A minibinder against the ribosomal silencing factor RsfS

We begin with a helical minibinder of 94 residues, lying across strands and loops of the bacterial ribosomal silencing factor RsfS.

The target: MTAAELADNIAQLGLEKKGDQICTLDVRGLSHVTDYFVIMSADSEVQLRAIADNIEKKLKEDFNQSIYHREGQDSSSWILLDYIDVVVHLFRKEAREYYGLERLWADAKFKWITEENVNEQ

The starting binder: NNEEEEERILRQVFLLAVRLYIVLEMIKEDDEEDEEEVEMYDEIKELLKEKIEEVKDEEIREILEDYMEELEEEEDYDEMSEILKELIKFLQSL

Folding the sequences together gives this model.
């Protein structure tokens, strides 16, 4: 599975669990650390954990994709899922139009993931 | 070995810095400070400081610590955002 496909699958899994403000950010050639960030919000600690657990479970079951590193187990407000080529940032937060990432990486390609556009590709 | 471990530490520093930047931008979007966002920022900032202490290269560690000190002395969110961008830029140059 390519990094782009992995990022899209993660975003879709977040959408299934009602994650908000889901976006993917293509940083290939801009960062040596990873190829993509996937960023999303959840309304509560319970939802945050449910989203993270579902992503990890489904990627393992459906794609045999094991997580490299997970942080934030003790936090009530954020979780990081590191899949090496894709890094997922989950935040307990109300939905926002954006996270300001275009100011950090001006040439990065930014894609919002919504129920309306998930099947148009 | 030490090179692989150092690369892993610096990767984690970078990812924490990006996460901190994202949360700062969330705070800036509010007209009024959200206590939960500030608590999230402070939590991630402390984790970043702890991870920086693990960096073995003294010259790199001192540069990172200087960025964190500058960040903590600043109260203007736009200036803090610029400091974090420079920190991230430095980390990308390594």

The binder's first helix runs from the target's Val33 past Phe37 and Phe91 to Tyr99. Its second helix covers the target's Trp78, with acidic residues reaching toward Lys93, and its fourth meets the target's Leu104 and Trp105. Every structure and binding effect we discuss is computed, and none is measured. Each trial edits the running best, initially this design.

1. We try D30E and L91F. The binder's loop residue Asp30 forms a salt bridge with the target's Lys93, while Leu91, in helix 4, grazes the target's His32. Predicted affinity decreases. Glu30 pairs with the target's Arg96 instead, and Phe91 stays at the margin. The changed partner or the added bulk could be responsible.

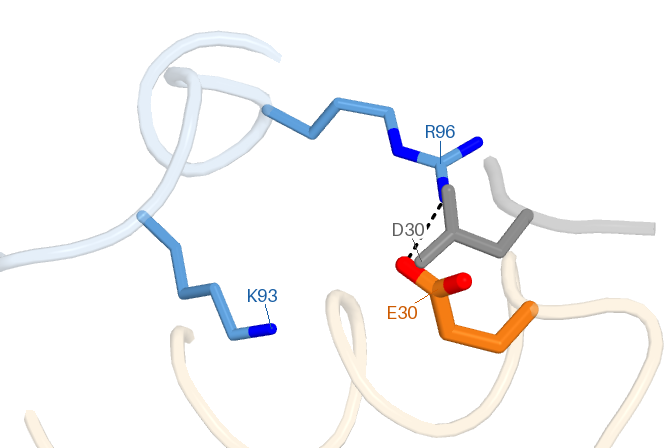
D30E beside the target's Lys93 and Arg96, with the old side chain gray, the new one orange and target residues blue. Throughout, dashed lines are the polar contacts of just the one model drawn; the text counts only contacts that most of the models share.

2. Next is R11M. In helix 1, Arg11 packs against the target's Val33 and Ile84, hydrogen-bonds to their backbones and forms a salt bridge with Asp82. The edit is predicted to impair binding severely, and no reliable pose emerges. Methionine is long but has neither charge nor side-chain hydrogen-bond donors, suggesting that arginine's polar tip anchors this end.

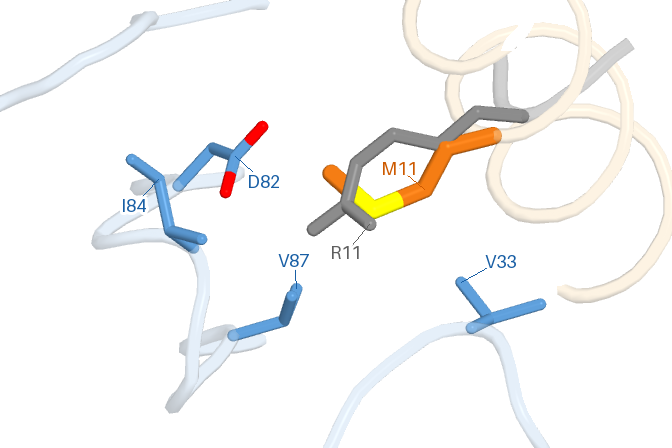
R11M with the target's Val33, Asp82, Ile84 and Val87.

3. V23I and E29L both fall in helix 1. Val23 rests on the target's Phe91, and Glu29 brushes Arg96 and Tyr98. The pair is predicted to be deleterious. Ile23 keeps its contact and Leu29 packs against Arg96, but the binder's Met40 loses Phe91. The larger isoleucine may crowd its neighbor, though we cannot separate the edits.

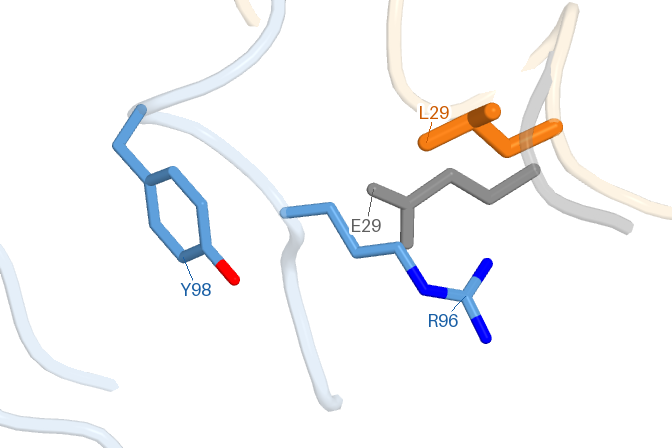
E29L near the target's Arg96 and Tyr98.

4. I88V shortens a helix 4 residue that leans on the target's Leu104. Predicted affinity is essentially unchanged. Valine reaches the same leucine, so the extra carbon seems dispensable.

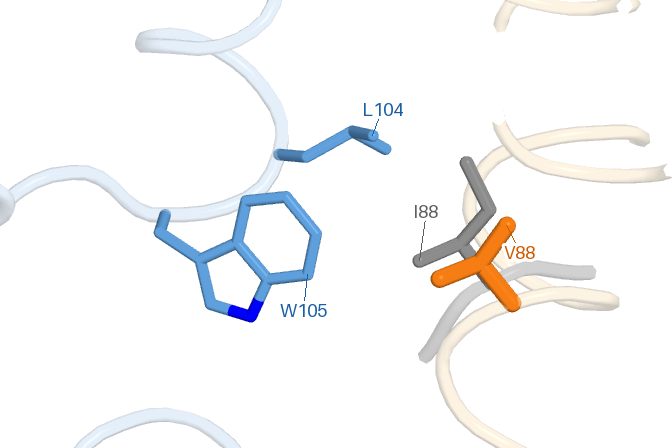
I88V beside the target's Leu104 and Trp105.

5. In helix 2 we make E37D and E43L. Glu37 packs and pairs with the target's Lys93; Glu43 hydrogen-bonds to the target's Ser75 and Trp78 and lies against that ring. Together they are predicted to impair binding. Both replacements scarcely reach their partners, and some helix 1 packing disappears. Aspartate is probably too short, and leucine's side chain cannot hydrogen-bond; either could matter.

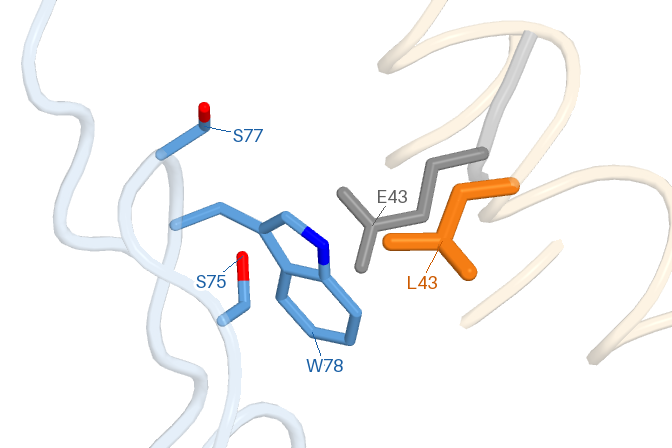
E43L with the target's Ser75, Ser77 and Trp78.

6. Now R8Y and E36L. Arg8, early in helix 1, skims the target's Tyr68, while Glu36 in helix 2 forms a salt bridge with the target's Arg92. The combination is predicted to be neutral. Tyr8 packs against Tyr68 and hydrogen-bonds to the target's His69, and Leu36 lies against Arg92. A gain may offset a loss, or both positions may matter little.

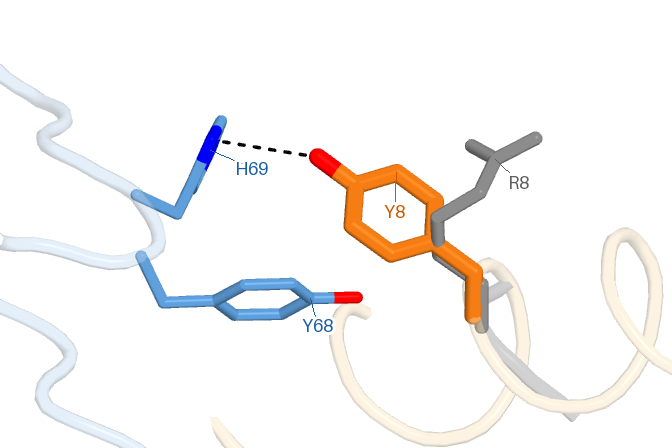
R8Y near the target's Tyr68 and His69.

7. E29Q and D30G alter the end of helix 1 and the following loop. Glu29 lightly touches the target's Arg96 and Tyr98, and Asp30 pairs with Lys93. Predicted affinity decreases. Gln29 packs against the target's Tyr99, but Gly30 and the binder's Glu37 make no salt bridge with Lys93. Removing charges while adding a flexible glycine may loosen this region.

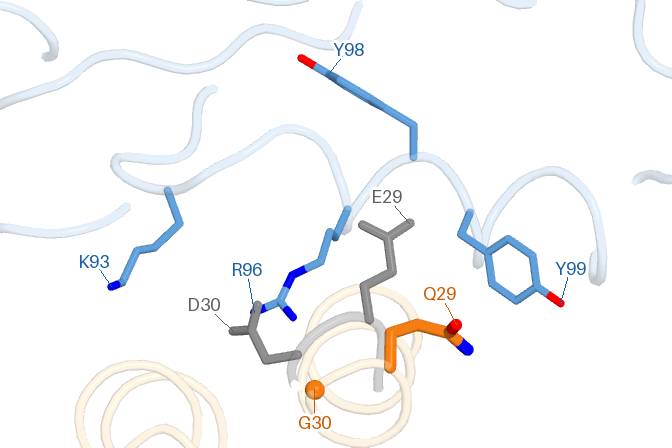
E29Q and D30G with the target's Lys93, Arg96, Tyr98 and Tyr99.

8. We turn to L16E and Q92S. Leu16, in helix 1, has no lasting target contact; Gln92, in helix 4, packs against and hydrogen-bonds to the target's Trp105. Predicted affinity stays about level. Ser92 hydrogen-bonds through its backbone to the target's His32. Glu16 approaches the like-charged target Glu71, which gains a salt bridge with the binder's Lys51. These changes may balance.

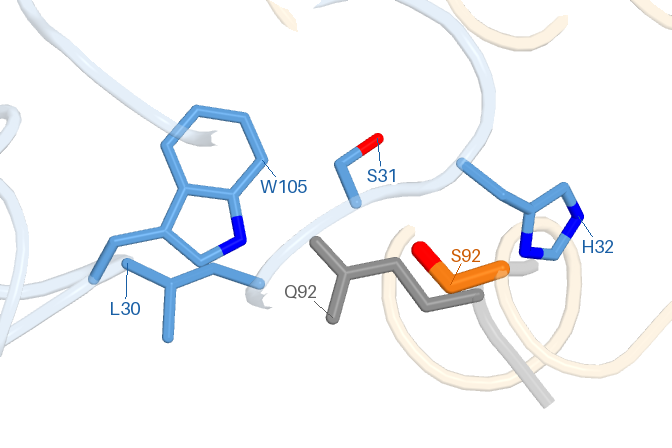
Q92S among the target's Leu30, Ser31, His32 and Trp105.

9. R11N comes with Q92L. Arg11 holds the target's Val33, Asp82 and Ile84, and Gln92 contacts Trp105. The pair is predicted to be strongly deleterious, leaving no dependable pose. Asparagine lacks arginine's reach and charge. Given trial 2, losing Arg11 could be explanation enough, although Leu92 may contribute.

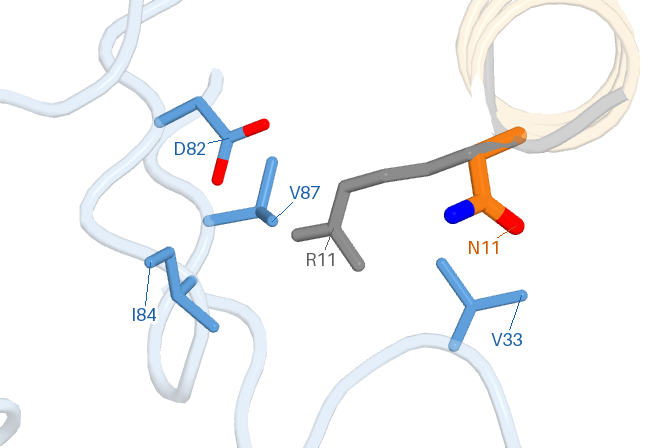
R11N, overlaid on the earlier design's pose, with the target's Val33, Asp82, Ile84 and Val87.

10. E37Y replaces a glutamate that packs and pairs with the target's Lys93. The edit is predicted to be neutral. Tyrosine keeps the packing and hydrogen-bonds to the backbone of the target's Glu94, while the binder's Asp30 also loses its salt bridge. These charge pairs appear replaceable when other contacts compensate.

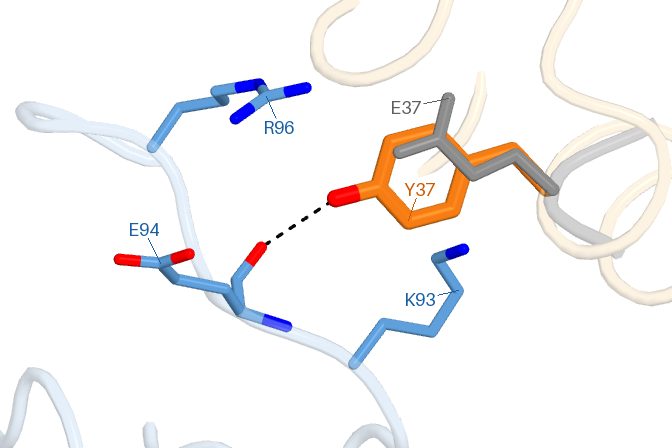
E37Y beside the target's Lys93, Glu94 and Arg96.

11. D78E and Q92D both sit in helix 4. Asp78 makes no sustained target contact, and Gln92 lies against the target's Trp105. Predicted affinity increases, and this becomes the running best. Asp92 packs against the target's Ser31 and hydrogen-bonds to it and to the His32 backbone. Glu78 remains clear of the target. A short acceptor plausibly suits this loop, though neither edit is tested alone.

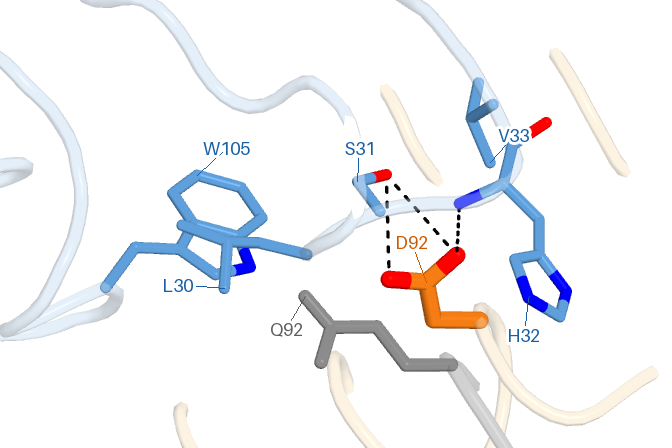
Q92D with the target's Leu30, Ser31, His32, Val33 and Trp105.

12. From that design we try L16A and D92Y. Leu16 now grazes the target's Glu71, while Asp92 hydrogen-bonds to Ser31 and His32. Predicted affinity decreases sharply. Ala16 has no steady partner, and Tyr92 lies across the target's Leu30, Ser31 and His32 without those bonds. The binder's Val18 also leaves the target's Phe37. Packing may be a poor substitute for polar contacts at this loop.

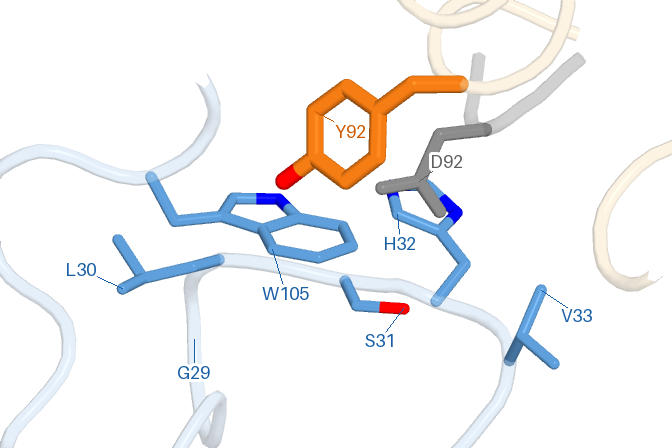
D92Y among the target's Gly29, Leu30, Ser31, His32, Val33 and Trp105.

13. Next come E29D and L47R. Glu29 just reaches the target's Tyr98, and Leu47 in helix 2 covers the target's Trp78. The edits are predicted to impair binding. Asp29 only brushes the target's Arg96, while Arg47 trades the tryptophan for a salt bridge with the target's Glu71. An exposed ion pair may not repay the lost hydrophobic contact, though Asp29 could share the cost.

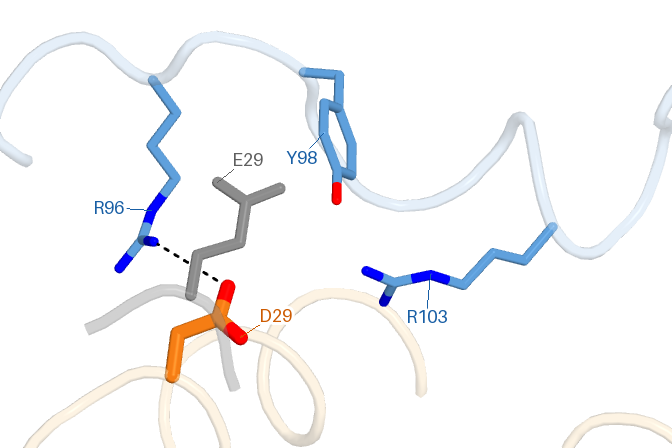
E29D near the target's Arg96, Tyr98 and Arg103.

14. D92M changes only the aspartate bonded to the target's Ser31 and His32. It is predicted to be strongly deleterious. Methionine settles against the target's Trp105, and the binder's Val18 again loses Phe37. With this position isolated, we can infer that the loop hydrogen bonds are worth more than hydrophobic packing here.

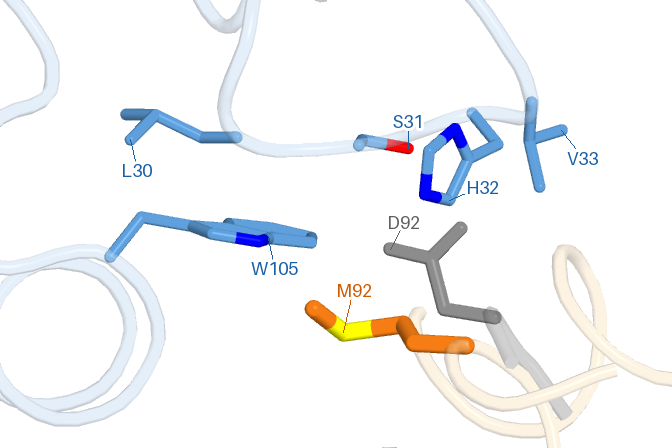
D92M with the target's Leu30, Ser31, His32, Val33 and Trp105.

15. Back in helix 1, we make Y21F and E29Q. Tyr21 rests against the target's Gly100 and Leu104, and Glu29 has slight contact with Tyr98. The pair is predicted to be beneficial and becomes the running best. Phe21 keeps the packing, while Gln29 hydrogen-bonds to the target's backbone at Arg96, Glu97 and Tyr98. An amide can donate bonds that a carboxylate cannot, which may help. But E29Q also appears in trial 7 without these bonds, so context seems to matter, and Phe21 may share the credit.

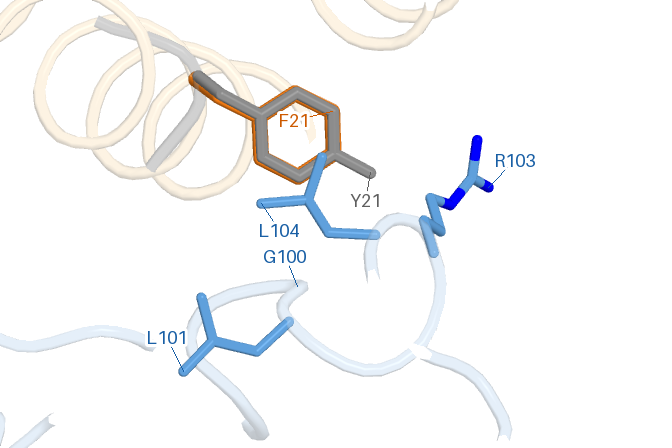
Y21F beside the target's Gly100, Leu101, Arg103 and Leu104.

16. F14M and I22K lie along helix 1. Phe14 packs against the target's Val33 and Trp105, and Ile22 sits among His89, Phe91, Tyr99 and Leu101. Predicted affinity decreases greatly, and no trustworthy pose is found. Burying lysine's charge in that largely hydrophobic pocket is probably costly, and losing the binder's aromatic ring may add to the penalty.

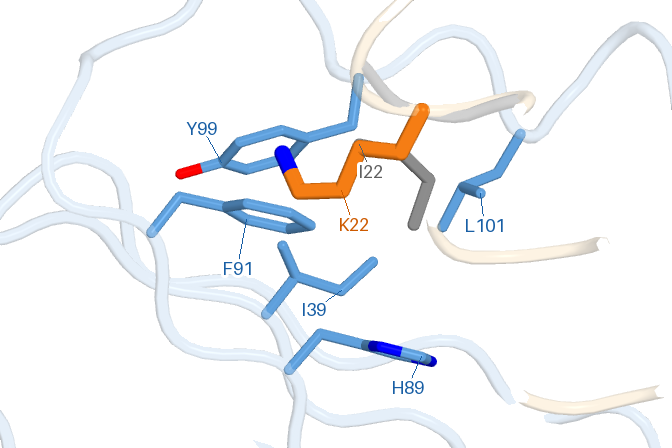
I22K, superimposed on the earlier design's pose, with the target's Ile39, His89, Phe91, Tyr99 and Leu101.

17. E25N replaces a helix 1 residue that now touches the target's Gly100 and forms a salt bridge with Arg103. The edit is predicted to improve binding, and we keep it. Asn25 packs against the target's Tyr98 and Tyr99 and hydrogen-bonds to the Tyr99 backbone. The binder's Phe21 gains the target's Leu101, although Asp92 loses some hydrogen bonding to His32. The shorter, neutral amide probably lets the helix sit more snugly against this loop.

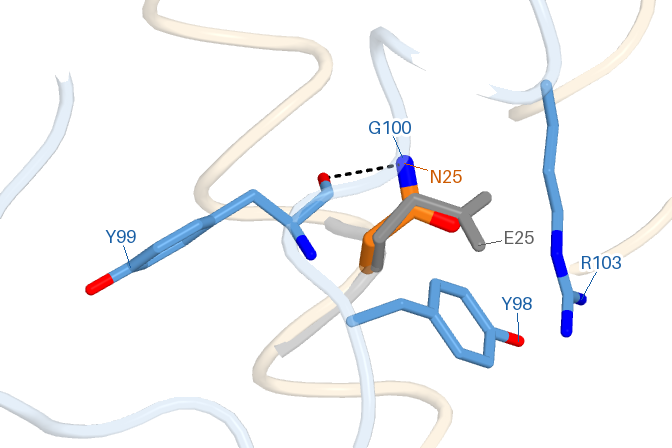
E25N with the target's Tyr98, Tyr99, Gly100 and Arg103.

The best design overall carries Y21F, E25N, E29Q, D78E and Q92D. Its modelled interface is confident, and its predicted affinity is far above that of the start.

The final binder: NNEEEEERILRQVFLLAVRLFIVLNMIKQDDEEDEEEVEMYDEIKELLKEKIEEVKDEEIREILEDYMEELEEEEDYEEMSEILKELIKFLDSL

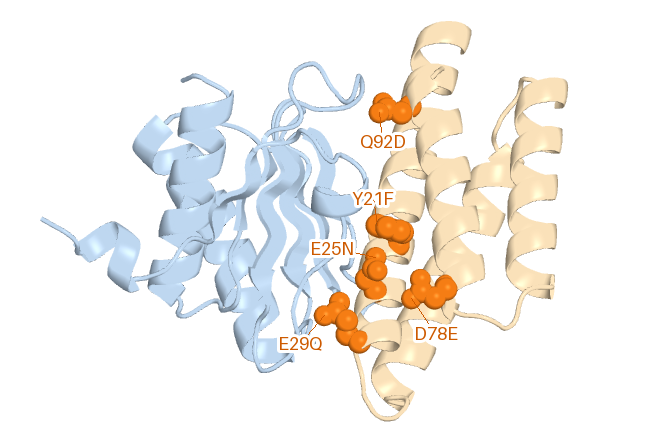
The whole final complex, with the target pale blue, the binder pale orange and side chains that differ from the start as orange spheres.

So what does RsfS want from a binder? The predictions favor arginine at binder position 11, reaching the target's Asp82 and nearby backbone. They favor a hydrophobic face along binder positions 14, 15, 18, 21 and 22, with Met40, Ile44 and Leu47 covering the target's Trp78. At the edges, they favor neutral amides at binder positions 25 and 29 for the target's backbone from Arg96 to Tyr99, and aspartate at 92 for Ser31 and His32.

The clearest predicted costs come from replacing the binder's Arg11 or putting a large hydrophobic residue at 92. Paired edits also caution against a charge at 22 or 47 and against losing the hydrogen bonding of Glu43. In these models, an individual surface salt bridge is often expendable, while close packing and hydrogen bonds to the target's backbone are worth preserving.